Side-chain replacements in an antibody against rice ORR42

A glutamate on a helix of ORR42, a two-component response regulator from Oryza sativa subsp. japonica, lay at the centre of the site addressed by an antibody Fv. In the starting design, its heavy-chain loops CDR-H1 and CDR-H2 gathered around this target residue and made hydrogen bonds to it through their backbones. All structures and outcomes described here were computed, and none was measured.

Target sequence: MAFQTQGSNLRALLVEDIKVNRMILSQMLRKFQVETTVVQNGKEAVELFLGGETFDIVLTDNLMPIMTGPEAISKIRAMGATDVMIVGVSVDANSMEEFKDAGADLCVPKLKLEILEHILQETRSKKNKSSA

Starting antibody: VH: QVQLVQSGAEVKKPGSSVKVSCKASGGTFSVSVTHWVRQAPGQGLEWMGIIITASGKPYYNQRFKGRVTITADESTSTAYMELSSLRSEDTAVYYCARISLDDETLKLRYVWGQGTLVTVSS VL: DIVMTQTPLSLSVTPGQPASISCRSSQSLLRSDGKNMLHWYLQKPGQSPQLLIYEASNRASGVPDRFSGSGSGTDFTLKISRVEAEDVGVYYCMQTLRRPFTFGQGTKLEIK

Folding the sequences together gives this model.
């Protein structure tokens, strides 16, 4: 359909080292028509930005092999990607502060469908304000 | 600082392949990507592709129609570009260019290799 | 592919005089975060290209302040306020908004 091919979909980067979680979260994002790129650690995520990729939203775990979520966020922000919505996923209070200090916009203990829908609405609102 | 050293000049016959290496030294960076760019004699710069080092995922300029293979070996800090089915118009200087994020300053570092002349002649 | 068009293709300048090089893209280079993904390189004779300006207007480390970049969207300019002998070479603009990344044709700067 020509209307749907004009880029109305959000672009997401999912950073998740556990295969089952990648599958579940990818399916949740597909429900909201989000174009999703999936990587398994923070280093892969940062290198996608370094290689010229852009995303509307990044969803990242905290503890991952090679490079953690907060470490990746800090590097992504340092490259000037200040407008992308970044969401950290962690149940631990120390990790939530680590995400905030690294430059995450939100930190949630679990990505449930209802929470994800709200976050995606916030992402679209932030994107519309940035393009103004 | 970081230096990129490329393999030496090569003379090749049409129809053969060439593999150019690009070794990074003089610095440690947790993240980097490597571009390959060529320059035919008297001509401008042409982007050939990029490799995302951590995933090993390459992206190619479709102009080369699958003749280019870009790989990387993180253990040796070396990237490779192989161009197959060589033609005379592939005669060029081939450059690698690395973009890295400095772990201490969090600033981008842009470094180019010295270039590798590949001459394709019958 | 995004086509990058430079003007002029050749420029001959008296030392100490200003120089200006234009780069126009076939599509906007403005990324969603407000950055223009347009960069300027200098290739001195016999050397590899070196970065001068990134993201339209930021000087790379070690680049003299006589070099400045400006512009947004599709129209960009590199200016050299006072040309010196060491500035000779070929200047390229490059876009990194969308793969394949593309360069302008180059502008050869010479000293009169």

Residues are numbered sequentially along each chain, without an antibody numbering scheme, and the central glutamate is target Glu47. Each candidate was made from, and compared with, the best design up to that point, called the parent sequence.

1. Heavy-chain L106V lowered predicted affinity and was discarded. In CDR-H3, Leu106 had rested against target Ala78, whereas the valine candidate could not be placed reliably on the target. The shorter, branched side chain may have lacked the reach for this nonpolar contact, although no dependable structure supported that explanation.

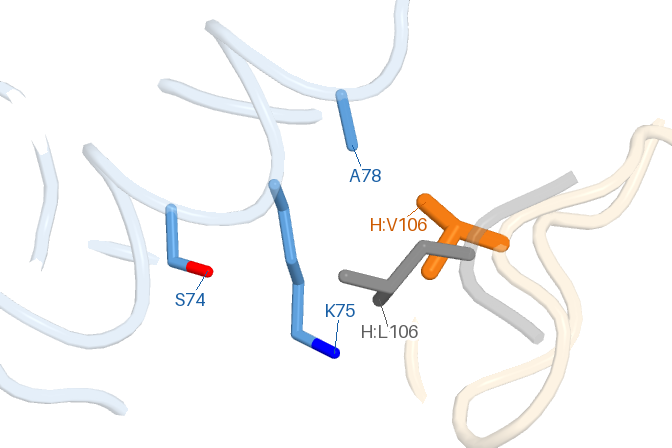
Heavy-chain L106V beside target Ser74, Lys75 and Ala78, with the old side chain gray, the new one orange and target residues blue. In every panel, a dashed line is a polar contact in that particular model; the text follows the consensus of the predictions, so the two can differ.

2. With heavy-chain S30V/light-chain F101H, predicted affinity was essentially unchanged, and the parent sequence stayed. Ser30 in CDR-H1 had made a backbone hydrogen bond to target Lys43, which valine only grazed. Position 101 in CDR-L3 remained at the fringe of target Gly51. New contacts elsewhere, with target Met79 and Asp83, may have offset the lost bond.

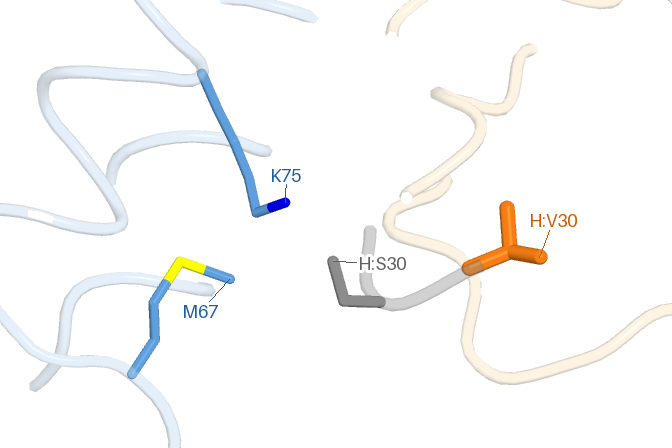
Heavy-chain S30V with target Met67 and Lys75.

3. Light-chain D33N raised predicted affinity and entered the parent sequence. Asp33 in CDR-L1 had only brushed target Gly80, Ala81 and Asp83. Asparagine formed a hydrogen bond to the Gly80 backbone, and neighbouring light-chain Ser32 gained one to Asp83. Exchanging a carboxylate for an amide preserves size while removing charge, so relief of repulsion from Asp83 was a plausible cause.

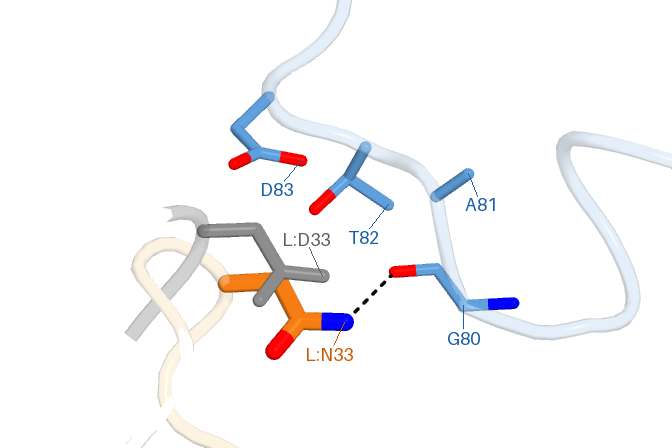
Light-chain D33N with target Gly80, Ala81, Thr82 and Asp83.

4. Heavy-chain S30M left predicted affinity about level and was not kept. The backbone hydrogen bond to target Lys43 again disappeared, leaving methionine in marginal contact with Lys43 and Glu47, while heavy-chain Leu108 picked up target Met79. The serine's bond therefore appeared dispensable.

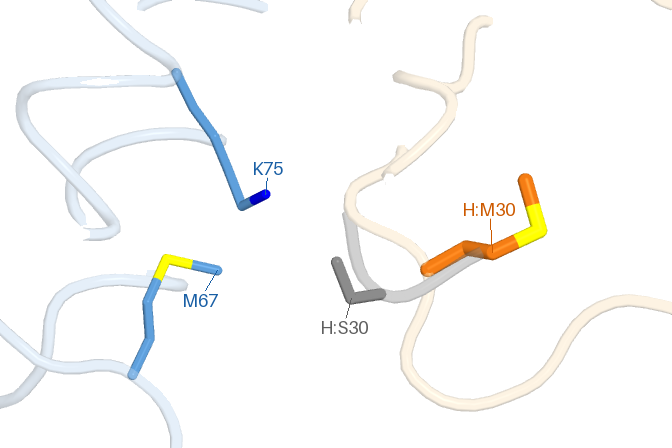
Heavy-chain S30M with target Met67 and Lys75.

5. After heavy-chain T53L/K57R, both in CDR-H2, predicted affinity fell, and the pair was dropped. Leu53 preserved threonine's backbone hydrogen bond to target Glu47. Arg57 reached the backbone of target Val38, where lysine had made no lasting contact, but heavy-chain Ala54 lost its packing against target Glu44. These mixed changes did not show which replacement was responsible.

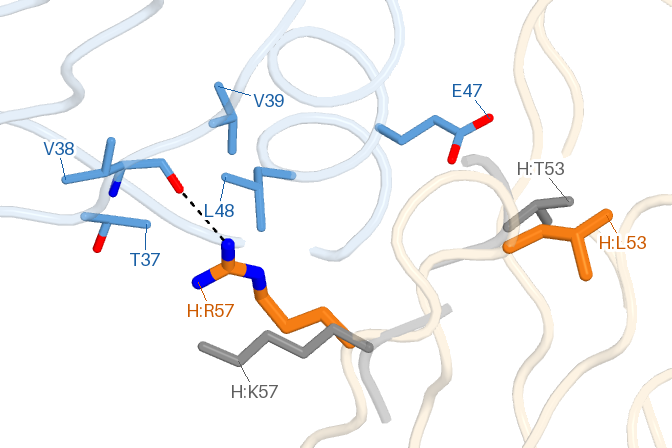
Heavy-chain T53L/K57R with target Val38, Glu47 and Leu48.

6. For heavy-chain S32A/T53L, predicted affinity probably fell, so the parent sequence was retained. Both positions kept their hydrogen bonds to target Glu47, as backbone interactions can when side chains change. Heavy-chain Ile52 lost contact with target Leu48 while heavy-chain Leu108 gained target Met79, an exchange that offered no clear explanation.

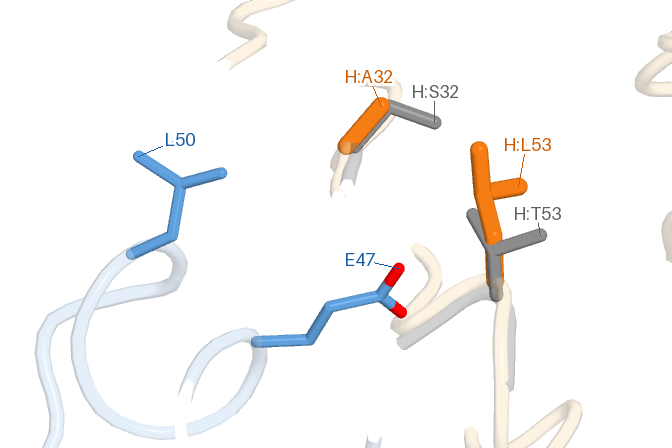
Heavy-chain S32A/T53L with target Glu47 and Leu50.

7. Heavy-chain T53L alone reduced predicted affinity and was rejected. The backbone bond to target Glu47 persisted, and heavy-chain Ser55 lost its packing on target Glu44, although other contacts appeared elsewhere. Leucine was thus unfavourable by itself in this parent sequence. It may have shifted the surrounding loop, but the contacts did not establish a cause.

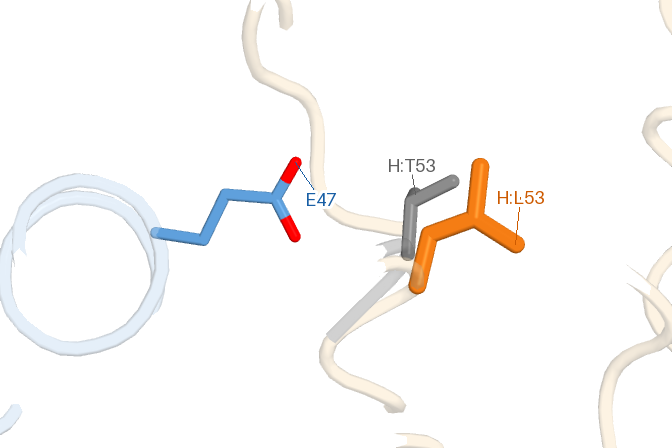
Heavy-chain T53L with target Glu47.

8. With heavy-chain I52L/K57R, predicted affinity rose, and both replacements were carried forward. Leu52 lay against target Glu47 and Leu48, as isoleucine had, and Arg57 again bonded to the backbone of target Val38. The contacts around Glu47 were reorganized, with heavy-chain Ser55 gaining a backbone hydrogen bond as heavy-chain Ser32 lost one. In CDR-H3, Leu101 and Leu108 settled against target Met79 and Leu50, respectively. Better seating of the loops may have produced the gain, but neither replacement could be credited separately.

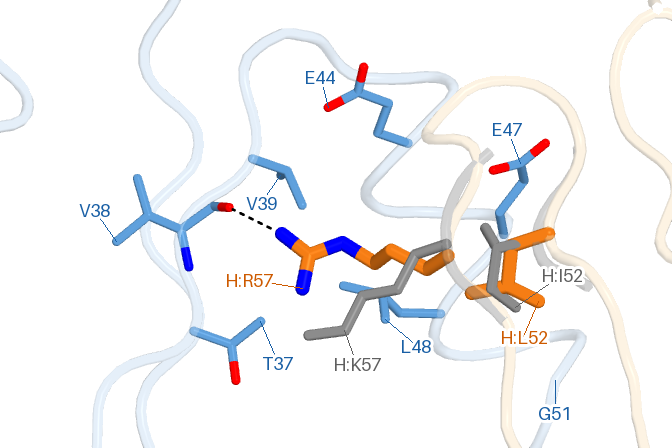
Heavy-chain I52L/K57R with target Val38, Glu44, Glu47 and Leu48.

9. Heavy-chain A54Y gave a slight rise in predicted affinity and joined the parent sequence. Alanine in this CDR-H2 position had packed against target Lys43. Tyrosine extended that packing across target Glu44 and Glu47 and kept the backbone hydrogen bond to Glu47. Lysine and glutamate carry methylene groups beneath their charged tips, and the aromatic ring probably benefited from covering them.

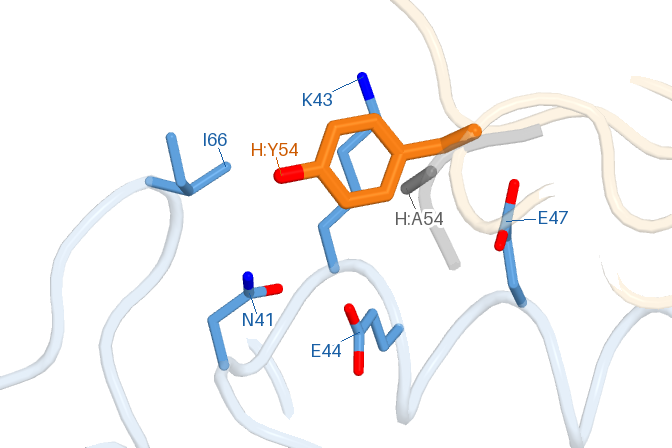
Heavy-chain A54Y with target Lys43, Glu44, Glu47 and Ile66.

10. Heavy-chain L52Y/S55Y caused a large fall in predicted affinity and was discarded. Tyr52 kept leucine's contacts, reached target Gly51 and hydrogen-bonded to target Glu53. Tyr55 added packing against target Val39 and Leu48 but gave up the serine side chain's hydrogen bond to Glu47. Heavy-chain Arg57 and light-chain Arg99 also lost their bonds to the target backbone. The bulky rings may have displaced well-aligned polar interactions, at a cost that broader contact could not repay.

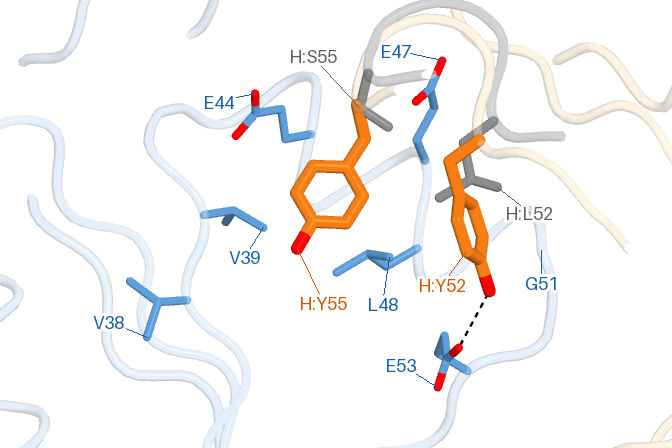
Heavy-chain L52Y/S55Y with target Val39, Glu44, Glu47, Leu48 and Glu53.

11. Light-chain N33Y/K35S made little difference to predicted affinity and was not adopted. Tyr33 traded asparagine's hydrogen bond to the target Gly80 backbone for wider packing over target Thr54, Ala81, Asp83 and Val84. Ser35, like lysine, scarcely reached Gly80. The added packing may have balanced the lost bond and several lost CDR-H2 contacts.

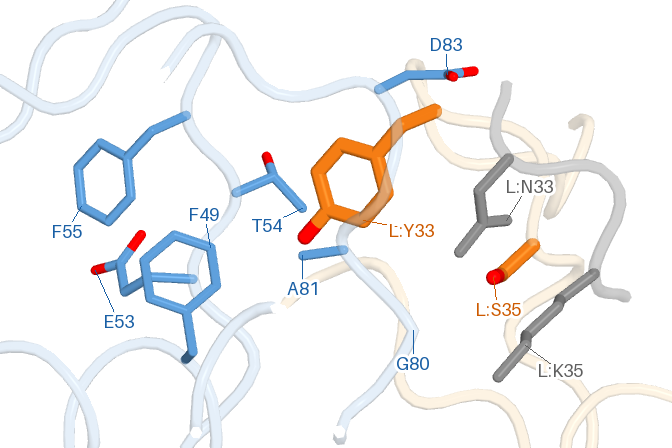
Light-chain N33Y/K35S with target Thr54, Gly80, Ala81 and Asp83.

12. With heavy-chain L52R, predicted affinity fell sharply, and leucine was retained. Leu52 had packed against target Glu47 and Leu48, but the arginine candidate yielded no trustworthy binding arrangement. Although nearby glutamates could attract a positive charge, the result suggested that this position suited a compact nonpolar side chain better than a long, charged one.

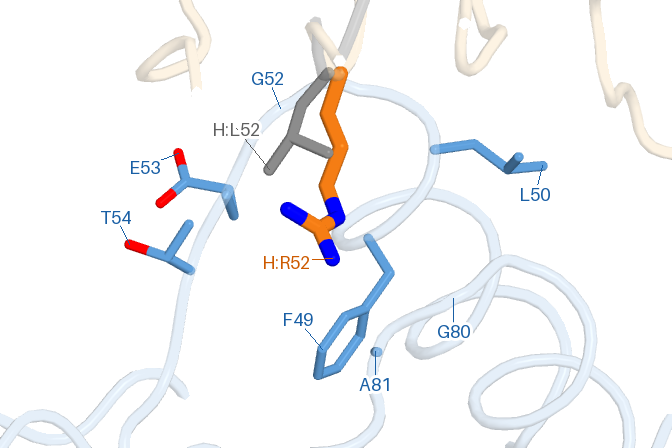
Heavy-chain L52R, with the old binder laid onto the new pose, near target Phe49, Leu50, Glu53 and Thr54.

13. Light-chain L97Q/R99Q lowered predicted affinity and was set aside. In CDR-L3, Arg99 had formed a salt bridge with target Glu53 and a hydrogen bond to the target Gly51 backbone, and neutral glutamine kept neither. Position 97 lost only a glancing contact with target Gly52, and heavy-chain Arg57 released target Val38. Loss of the charge pair was the likeliest cause, although R99Q was not tested alone.

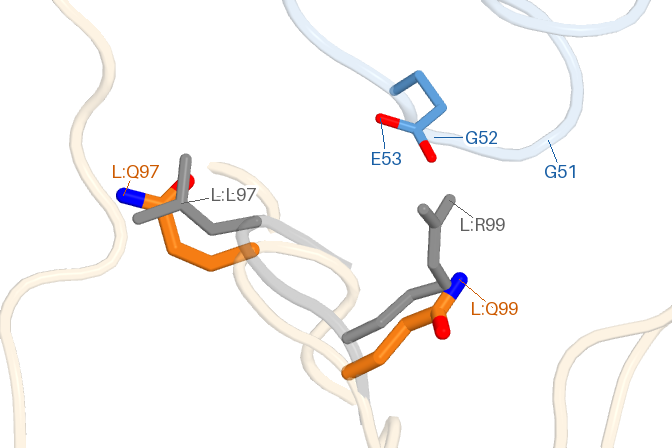
Light-chain L97Q/R99Q with target Gly51, Gly52 and Glu53.

14. After heavy-chain S32A, predicted affinity held roughly steady, and the parent sequence stood. By this stage Ser32 only skirted target Glu47 and Leu50, and alanine did the same, so the hydroxyl seemed to contribute little. Light-chain Arg99 lost its bond to the target Gly51 backbone without evident cost, which suggested that its salt bridge mattered more.

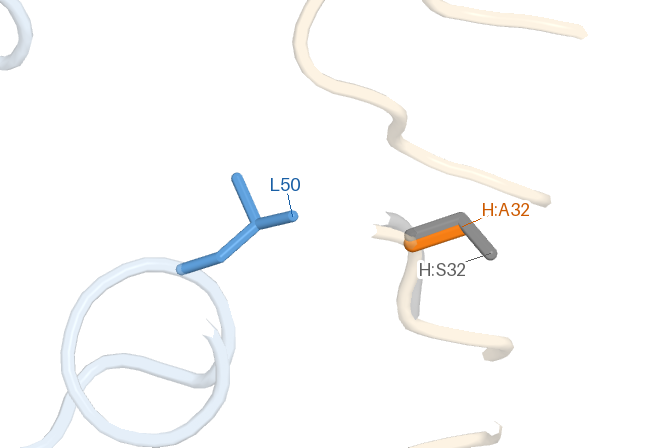
Heavy-chain S32A with target Leu50.

15. Heavy-chain T53L, repeated in the current parent sequence, left predicted affinity about the same and was not kept. The backbone bond to target Glu47 survived again. Heavy-chain Arg57 exchanged its bond to target Val38 for packing on Leu48, and a salt bridge from heavy-chain Asp103 to target Lys75 gave way to one from light-chain Arg31 to target Asp83. The contrast with candidate 7 suggested that leucine's effect depended on its CDR-H2 neighbours, which had since changed.

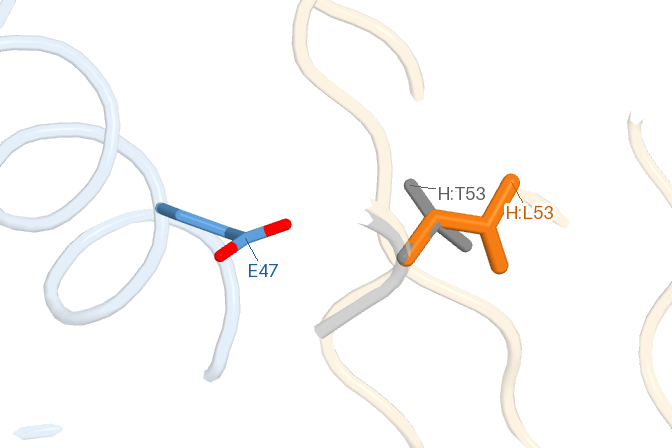
Heavy-chain T53L beside target Glu47.

16. Light-chain N33T/L97Y produced no appreciable change in predicted affinity and was passed over. Thr33 lay against target Thr82 and Asp83 without asparagine's bond to Gly80, while Tyr97 found no stable partner. Together with candidate 11, this suggested that the absence of negative charge at position 33 mattered more than one particular hydrogen bond.

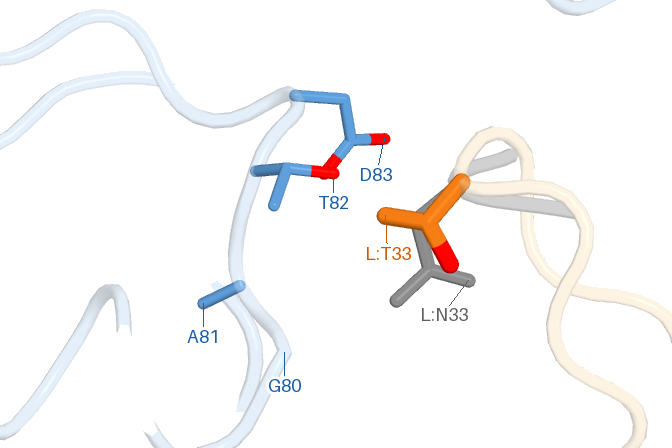
Light-chain N33T with target Gly80, Ala81, Thr82 and Asp83.

17. With light-chain K35Q, predicted affinity barely moved, and the parent sequence was retained. Lysine in this CDR-L1 position had hardly met target Gly80, whereas glutamine packed against it and hydrogen-bonded to the backbone of target Met79. Polar groups give up bonds to water when they pair, which may explain the lack of a net gain.

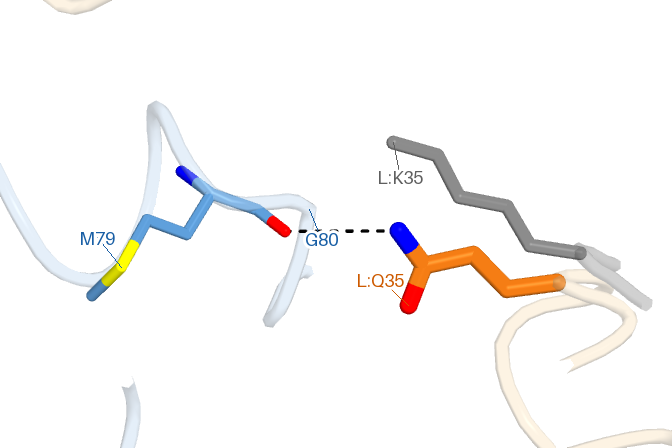
Light-chain K35Q with target Met79 and Gly80.

The best design overall was candidate 9, which combined heavy-chain I52L/A54Y/K57R with light-chain D33N. Its predicted affinity was far above that of the starting antibody, and its interface was modelled with moderate confidence.

Final antibody: VH: QVQLVQSGAEVKKPGSSVKVSCKASGGTFSVSVTHWVRQAPGQGLEWMGIILTYSGRPYYNQRFKGRVTITADESTSTAYMELSSLRSEDTAVYYCARISLDDETLKLRYVWGQGTLVTVSS VL: DIVMTQTPLSLSVTPGQPASISCRSSQSLLRSNGKNMLHWYLQKPGQSPQLLIYEASNRASGVPDRFSGSGSGTDFTLKISRVEAEDVGVYYCMQTLRRPFTFGQGTKLEIK

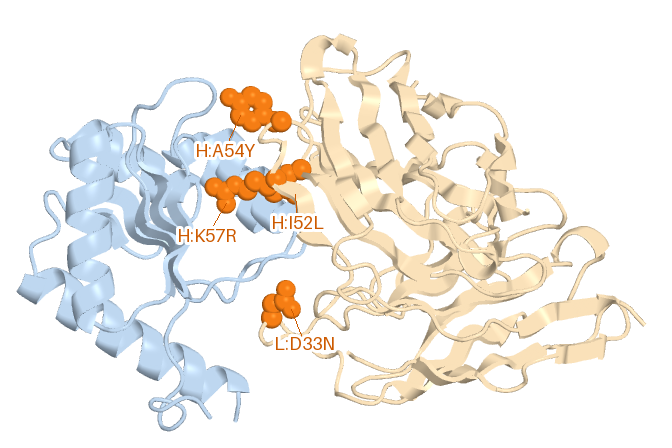
The final complex, with the target pale blue, the binder pale orange and side chains that differ from the start shown as orange spheres.

The predictions favoured a binder centred on target Glu47, held by backbone hydrogen bonds from heavy-chain positions 53 to 55 and by the Ser55 hydroxyl. Within that loop they favoured a compact aliphatic residue at 52 against target Leu48, threonine at 53 and, slightly, tyrosine at 54 across target Lys43 and Glu44. Heavy-chain Arg57 improved the design only in combination with Leu52, and its bond to target Val38 was lost in several candidates without a net penalty.

Around this centre, the preferred models placed the aliphatic residues of CDR-H3 against target Leu50, Ala78 and Met79, light-chain Arg99 against target Glu53, and an uncharged light-chain residue 33 beside target Asp83. They disfavoured, most strongly, arginine at heavy-chain 52 and paired tyrosines at 52 and 55. They also weighed against shortening heavy-chain Leu106 to valine, placing glutamines at light-chain 97 and 99 together, and using leucine at heavy-chain 53, which was neutral at best. The replacements tried at heavy-chain 30 and 32 and light-chain 35 offered no predicted advantage.